Our target is a bacterial four-helix bundle protein, with this sequence: MNNKEFAKQLEVRTRLFGISVIKLSATLPNTIEGKVIRNQITKSGTSIGANYREANRSRSKKDFKNKIKISESEASETEYWLEIINDLNWVESKQLNTIIKEAKELLALFTSIANKL

And here is the 73-residue minibinder we start from: DDDDDDDDDWDELFKELIKGALDKLKKNAKTKEEKEMIKQLEKILKNLENGEATNADYKLGEKLIIRAALIFR

Predicted structure:
């Protein structure tokens, strides 16, 4: 595998994460507060991959770094919403812990990438 | 610096990520697992520098970069 395969696999990983967030958001309570969190996490969770995909299609190192920083920020925001969902006990902890673990790993990876730019 | 393959920006970035994980581990590793991670990362880095890295090296390298980052935040 070359370096392009790593970047391509990360696009797949972030897209699959966004899908898992959408599926999770559909299970949140149909209350005012549940609808607010659903909207926020769906947006942030899918934006990680969207911005990362755009980073790989950037035309300058500065634009690449900016898009990576956005993906990092969206991963951080998504982790925050997941922790709130967890603290409210809205979702079974076992299912939620899998998604939280992935959010933390994506955040760690994007932070590591951003720090080298 | 324009002396090499600009198409390899990701390859150079990946090497830098490996080096960063090694730096953290070499300064902080205490457990047997953490010291084994150093050995694994050094082998991956050597293969990357020699142009001999395999798909398994990239997958393990990614995993170790993430693990080091989570251990030593």

Let's look at the site. The binder's first helix lies against a largely hydrophobic patch formed by the target's F6, A7, F64, I113 and L117, while its third helix reaches the target's A108 and L109. Around them sit polar target residues, including N3, R13, N56, E105 and K116. Every structure and outcome we discuss comes from computation, and none from an experiment.

## Mutant 1

We begin with D5→V/E16→D. The binder's D5, in the N-terminal loop, has no steady partner, and E16, in helix 1, rests against the target's K116.

Predicted binding is essentially unchanged, so the starting design remains the current lead. V5 meets the target's K61 and F64, and D16 still reaches K116, but the binder's L13 loses the target's L117. Gains and losses may cancel.

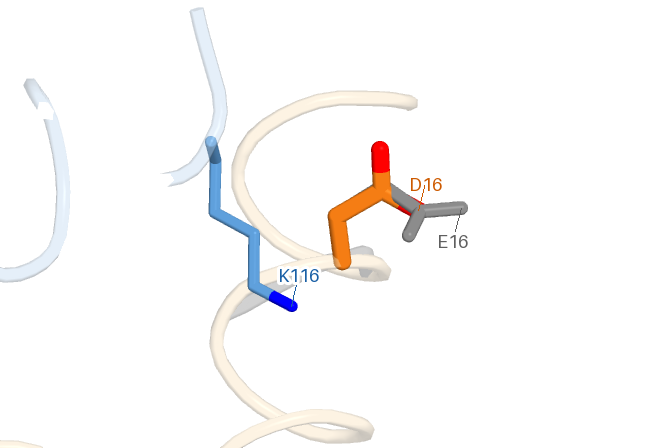
E16→D beside the target's K116, with the old side chain gray, the new one orange and target residues blue. These views use one predicted model apiece and draw its polar contacts as dashes; only those that persist from model to model count as bonds in the text.

## Mutant 2

Next is G20→Y/R73→W. G20, in helix 1, grazes the target's K116, while the terminal R73 makes no lasting contact.

This is a far poorer predicted binder, with no reliable placement on the target. Perhaps tyrosine cannot fit where glycine sat, though we cannot separate its effect from the tryptophan's.

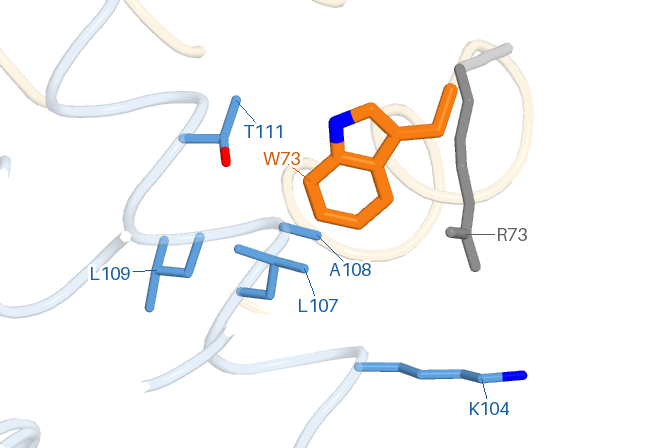
R73→W laid onto the earlier pose, near the target's K104, A108 and T111.

## Mutant 3

N55→L/I65→D changes helix 3, where N55 leans on the target's M1 and I65 just brushes its S112.

The pair is predicted to destabilize the complex severely, and no trustworthy arrangement emerges. One possibility is that aspartate puts a charge where water cannot easily reach it.

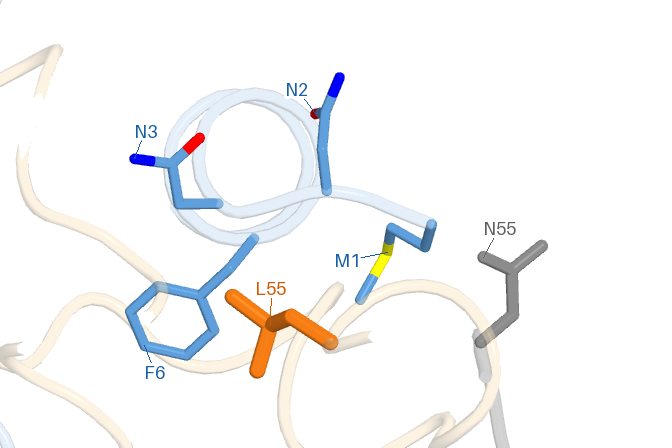
N55→L laid onto the earlier pose, with the target's M1, N2, N3 and F6.

## Mutant 4

Now consider D9→F/N55→S. D9, in helix 1, has no regular partner, and N55 touches the target's M1.

These mutations are predicted to strengthen binding, and both enter the current lead. F9 packs against the target's F64, and S55 hydrogen-bonds to its E5. Aromatic packing and a small polar partner for glutamate plausibly outweigh the contacts lost with the target's I113 and L117.

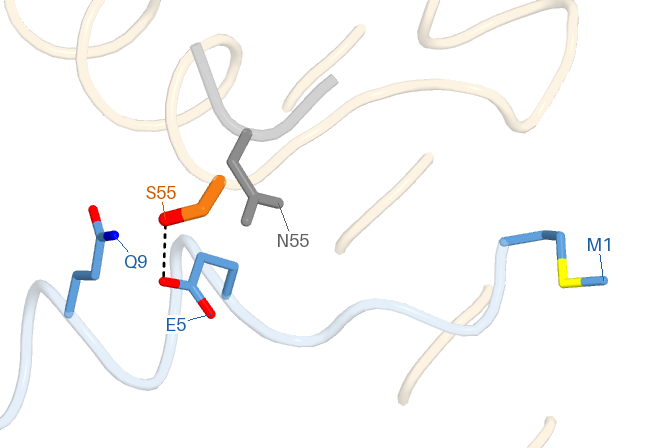
N55→S with the target's M1, E5 and Q9.

## Mutant 5

In F9→E/F14→A/A53→G/Y58→F, the old F9 touches the target's F64, F14 its F6, and Y58, in helix 3, its N3 and F6. A53 sits in a loop without a steady contact.

Binding is predicted to weaken sharply, and the binder's position becomes uncertain. Stripping two aromatic rings from helix 1 is the likeliest cause, since both cover hydrophobic target surface.

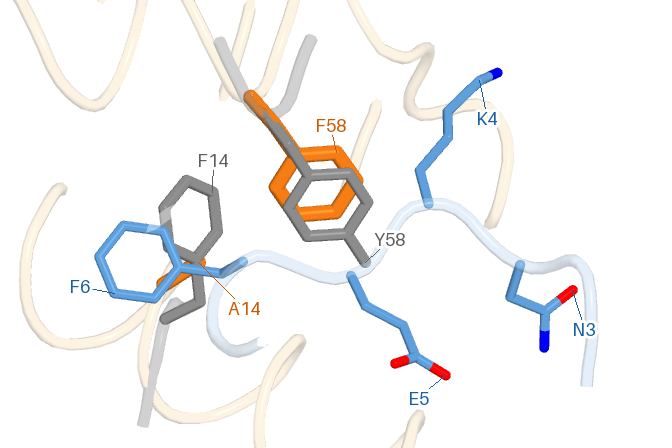
Y58→F and F14→A with the target's N3, K4, E5 and F6.

## Mutant 6

Take W10→K/L17→A/K43→E/S55→D. In helix 1, W10 nestles among the target's F6, A7, Y52, N56 and F64, and L17 covers its S112 and I113. S55 bonds to the target's E5, while K43, in helix 2, has no partner.

We get a much poorer predicted binder, in a shifted pose. K10 keeps the target's N56 and F64 and bonds to its S58 backbone, D55 switches to its M1 backbone, and A17 hardly reaches anything. The new polar bonds probably cannot repay the lost hydrophobic packing.

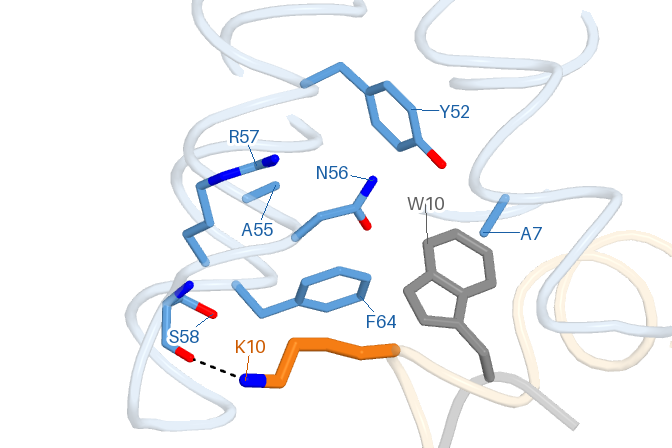
W10→K with the target's A7, Y52, N56, S58 and F64.

## Mutant 7

What about D5→V/D11→L? D5 has no settled contact, and D11, in helix 1, only skims the target's N3.

The pair is predicted to stabilize the complex greatly, and this becomes the current lead. V5 lies along the target's R59, S60 and K61, pairing backbones with R59, and the binder's D2 and D3 add hydrogen bonds nearby. L11 packs against the target's N3 and bonds to its backbone, although W10 gives up some packing. Anchoring the binder's tail may explain the gain, but V5 brought no net benefit in mutant 1, so context seems to matter.

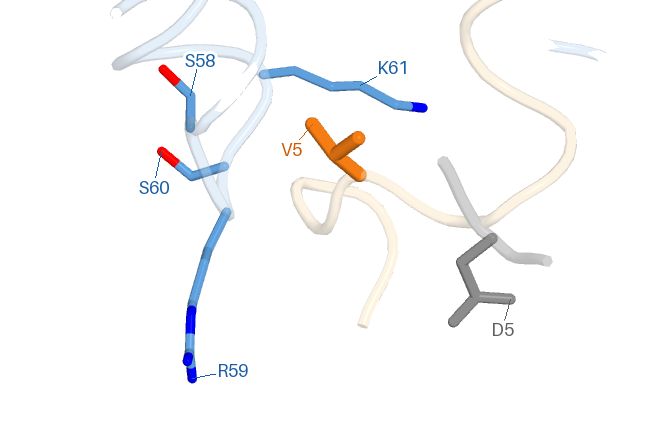
D5→V with the target's S58 through K61, the old binder laid onto the new pose.

## Mutant 8

V5→W/I66→Y replaces that valine on the target's loop, along with I66, which lies in helix 3 against the target's E105 and L109.

Predicted binding weakens a great deal. W5 bonds to the target's S58 backbone and Y66 to its E105, but the tail's hydrogen bonds to the target's R59, K61 and K62 disappear. The bulky tryptophan may push the tail out of register.

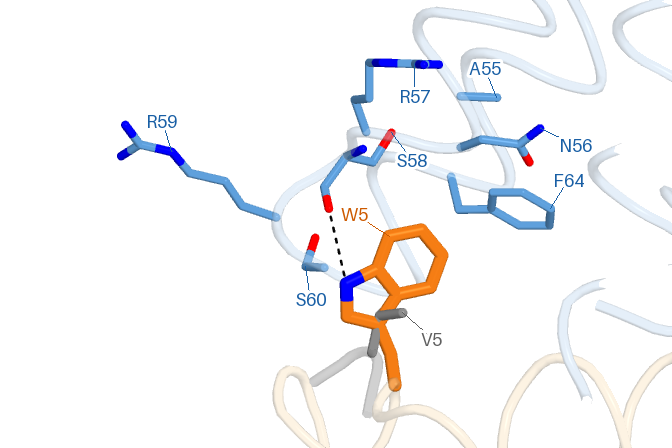
V5→W with the target's S58, R59, S60 and F64.

## Mutant 9

With D4→E/L70→R, we change a tail residue that grazes the target's R59 through K61, and a helix 3 leucine resting on its A108.

The result is a poorer predicted binder. E4 stays marginal, and R70 leaves A108 for a salt bridge with the target's E105. An exposed ion pair may be worth less than the nonpolar contact it replaces.

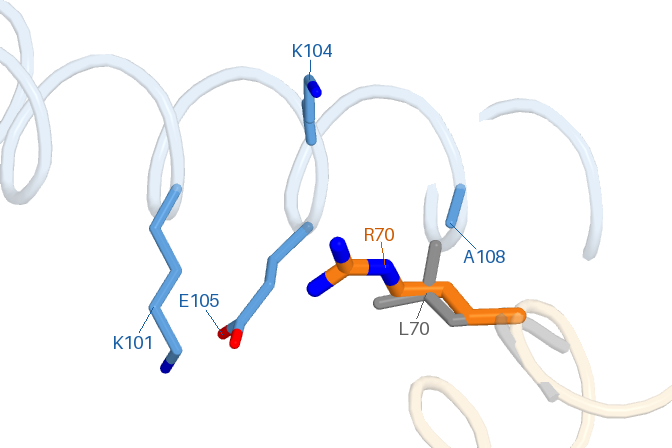
L70→R with the target's K101, K104, E105 and A108.

## Mutant 10

Here is W10→F/K26→R/Y58→I/E62→T. W10 now touches the target's K4, A7 and N56, hydrogen-bonding to the last, and K26 has no partner. In helix 3, Y58 meets the target's E5 and F6, while E62 touches its F6 and L109 and forms a salt bridge with its R13.

Together they are predicted to stabilize the complex, and all four join the current lead. F10 adds the target's F64, I58 adds its M1 and Q9, T62 keeps only F6, and R26 stays free. Smaller side chains may fit more closely, offsetting the lost salt bridge and several hydrogen bonds, but no single mutation can take the credit.

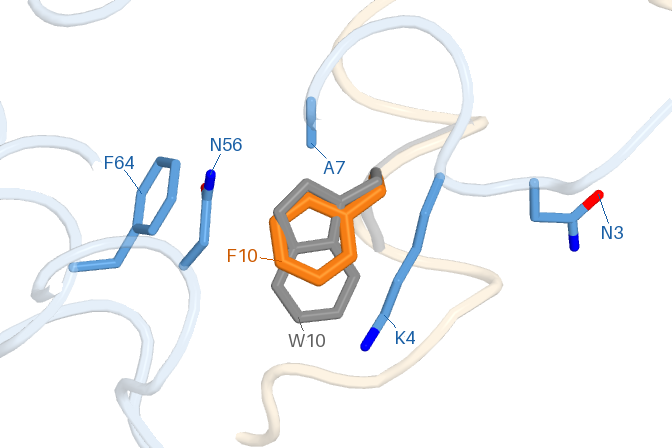
W10→F with the target's N3, K4, A7, N56 and F64.

## Mutant 11

Now D7→R/F14→I/A53→I/L70→I. D7, in helix 1, forms a salt bridge with the target's K4. F14 covers the target's F6, A53 brushes its M1, and L70 sits on its A108.

This set is predicted to weaken binding. The isoleucines keep or extend their contacts, but R7 moves to the target's N3, and the binder's D8 loses its hydrogen bond there. Reversing a charge beside lysine is a plausible cause.

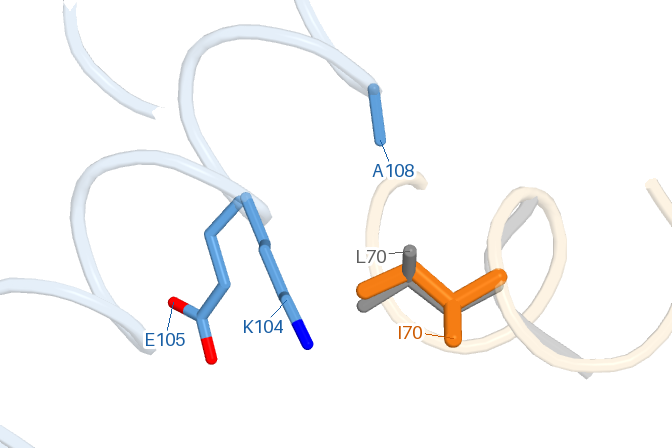
L70→I with the target's K104, E105 and A108.

## Mutant 12

In F9→D/L11→D/L13→F/T62→Y, the old F9 lies among the target's K61, F64 and L117. L11 touches the target's N3, L13 its F64 and I113, and T62 its F6.

The complex is predicted to be strongly destabilized, leaving no dependable contacts to inspect. The aspartates remove nonpolar surface, and the larger rings may crowd what remains.

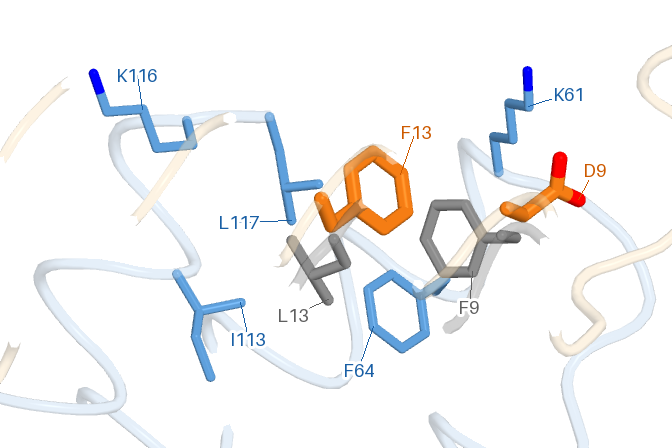
L13→F and F9→D with the target's K61, F64, I113 and L117.

## Mutant 13

F14→M/L17→H alters neighboring turns of helix 1. Both old residues touch the target's F6, and L17 also covers its S112 and I113.

This is a far poorer predicted binder, and it finds no convincing pose. Polar histidine probably suits this patch badly, and flexible methionine may be a weak substitute for a flat ring.

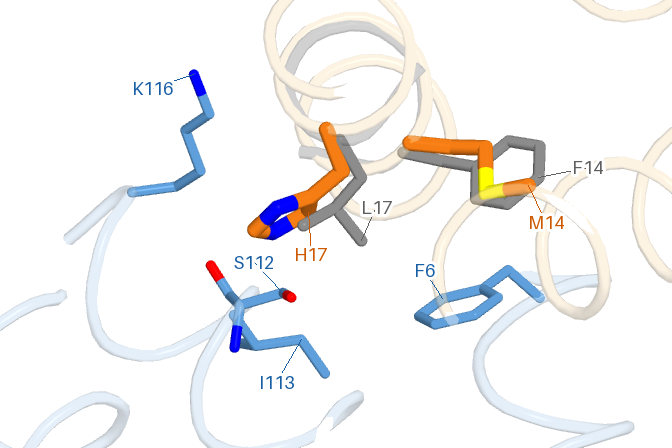
L17→H and F14→M laid onto the earlier pose, with the target's F6, S112, I113 and K116.

## Mutant 14

Staying in helix 1, we have E16→P/L17→I. E16 leans on the target's K116, and L17 on its F6, S112 and I113.

Binding is predicted to weaken greatly. P16 scarcely reaches K116, I17 trades F6 and S112 for K116, and V5 lets go of the target's R59. Proline lacks the backbone hydrogen a helix needs, so it may distort this face, and isoleucine's branching could add to the mismatch.

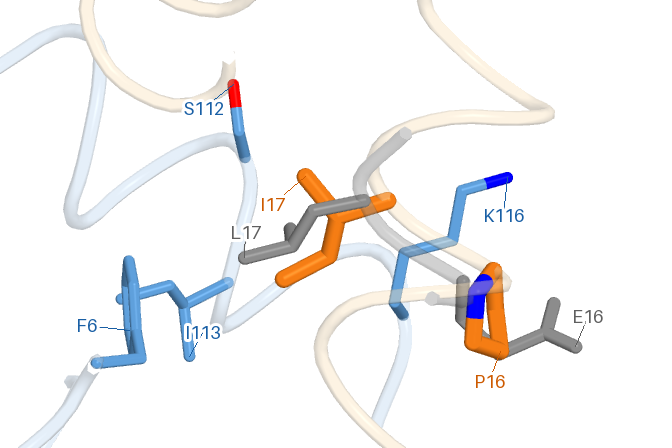
L17→I and E16→P with the target's F6, S112, I113 and K116.

## Mutant 15

S55→R/L70→K changes both ends of helix 3. S55 hydrogen-bonds to the target's E5 and Q9, and L70 contacts its A108.

The pair is predicted to destabilize the complex. R55 forms a salt bridge with E5 but holds Q9 only through its backbone, and K70 has no steady contact. Again, an ion pair seems not to make up for lost packing.

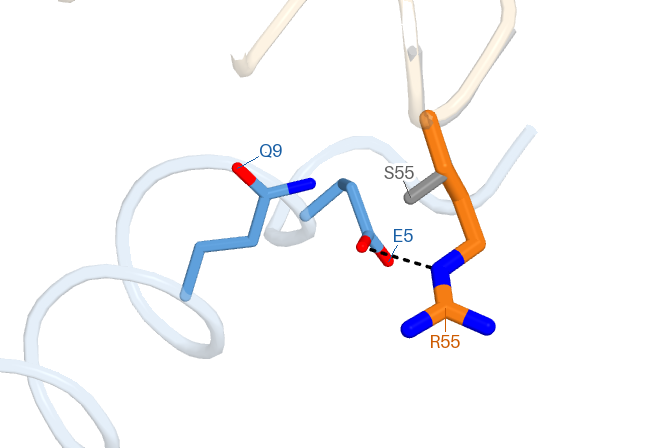
S55→R with the target's E5 and Q9.

## Mutant 16

Consider D3→Y/S55→Y. In the tail, D3 pairs backbones with the target's K61, while S55 bonds to the target's E5 and Q9.

The mutant is a much poorer predicted binder. Y3 pairs with the target's S60 instead, V5 loses the target's R59, and Y55 touches E5 without hydrogen bonding. The large rings may disturb both polar anchors at once.

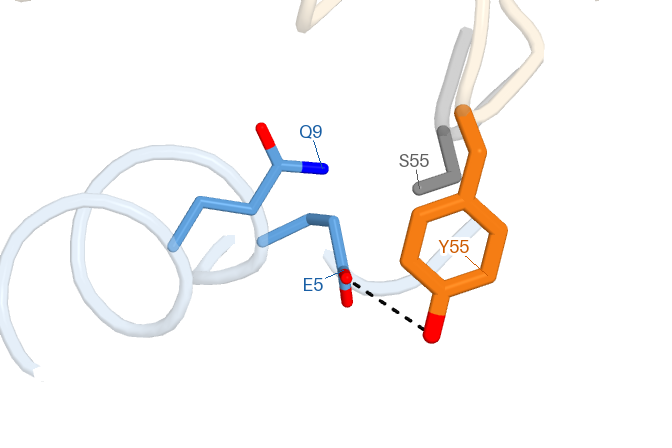
S55→Y with the target's E5 and Q9.

## Mutant 17

Next comes F9→R/L70→M. F9 touches the target's K61, F64 and L117, and L70 its A108.

These mutations are predicted to weaken binding severely. R9 retains only F64, M70 finds no stable partner, and D3 and V5 lose their backbone pairing. A positive charge beside the target's K61 could be unsettling the tail.

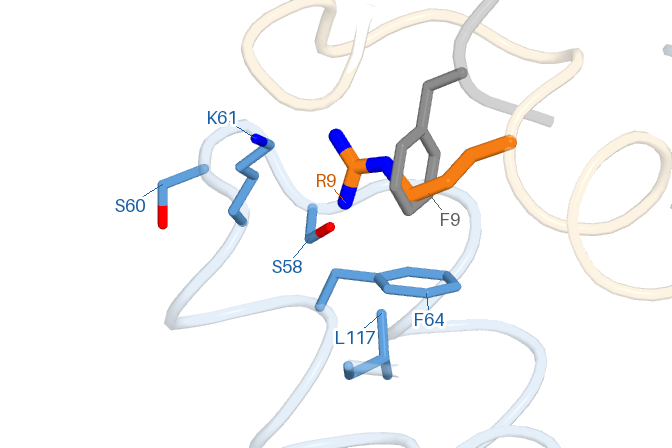
F9→R with the target's S58, S60, K61, F64 and L117.

## Mutant 18

In F9→D/K35→F/A56→E/K59→Y, F9 starts with those same partners. The binder's K59, in helix 3, bonds through its backbone to the target's Q9, while K35 and A56 make no lasting contact.

The prediction is a heavily destabilized complex. D9 forms a salt bridge with the target's K61, but the other new residues have no steady partners, and D3 and V5 again come unpaired. This suggests that the ring at position 9 helps seat the tail.

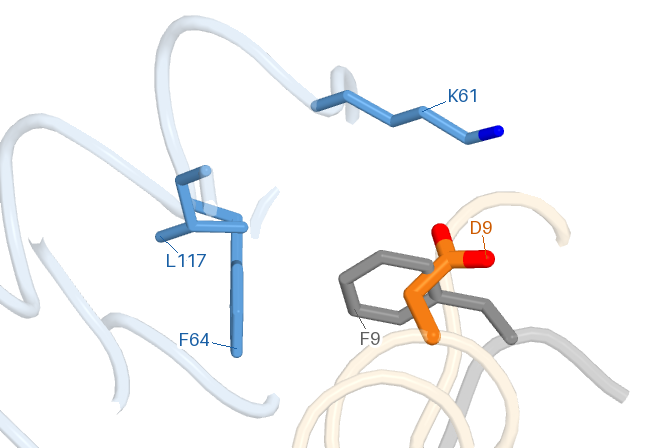
F9→D with the target's K61, F64 and L117.

## What this target wants

Our best design is mutant 10, a far better predicted binder than the start, with a confidently modelled interface. It carries D5→V/D9→F/W10→F/D11→L/K26→R/N55→S/Y58→I/E62→T.

Here is its sequence: DDDDVDDDFFLELFKELIKGALDKLRKNAKTKEEKEMIKQLEKILKNLENGEATSADIKLGTKLIIRAALIFR

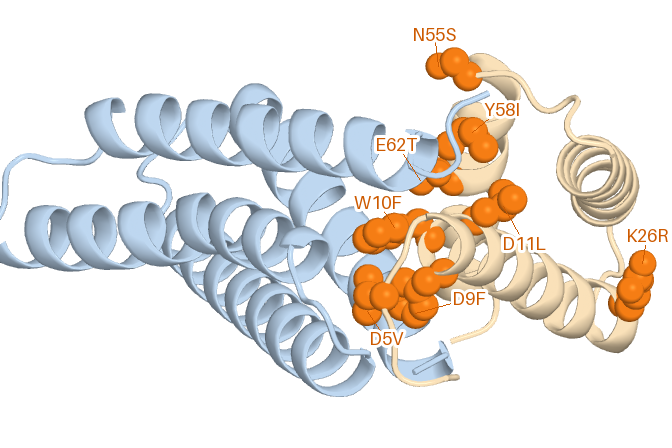
The final complex, with the target pale blue, the binder pale orange and side chains that differ from the start as orange spheres.

Because the mutations came in groups, each preference is an inference. Above all, the predictions favor a hydrophobic face on helix 1: aromatic F9 and F10, with L13, around the target's F64, and F14 and L17 over its F6. Beside them, L11 meets the target's N3, and acidic D7 pairs with its K4.

They also favor a compact V5, with the tail's backbone bonded to the target's R59 and K61. On helix 3, they favor small, polar S55 for the target's E5 and Q9, modestly sized I58 and T62 at its F6, and nonpolar I66 and L70 over its L109 and A108.

What the predictions disfavor is charge or lost bulk on the hydrophobic face, proline within helix 1, large rings at binder positions 3, 5 and 55, and salt bridges gained at the expense of packing.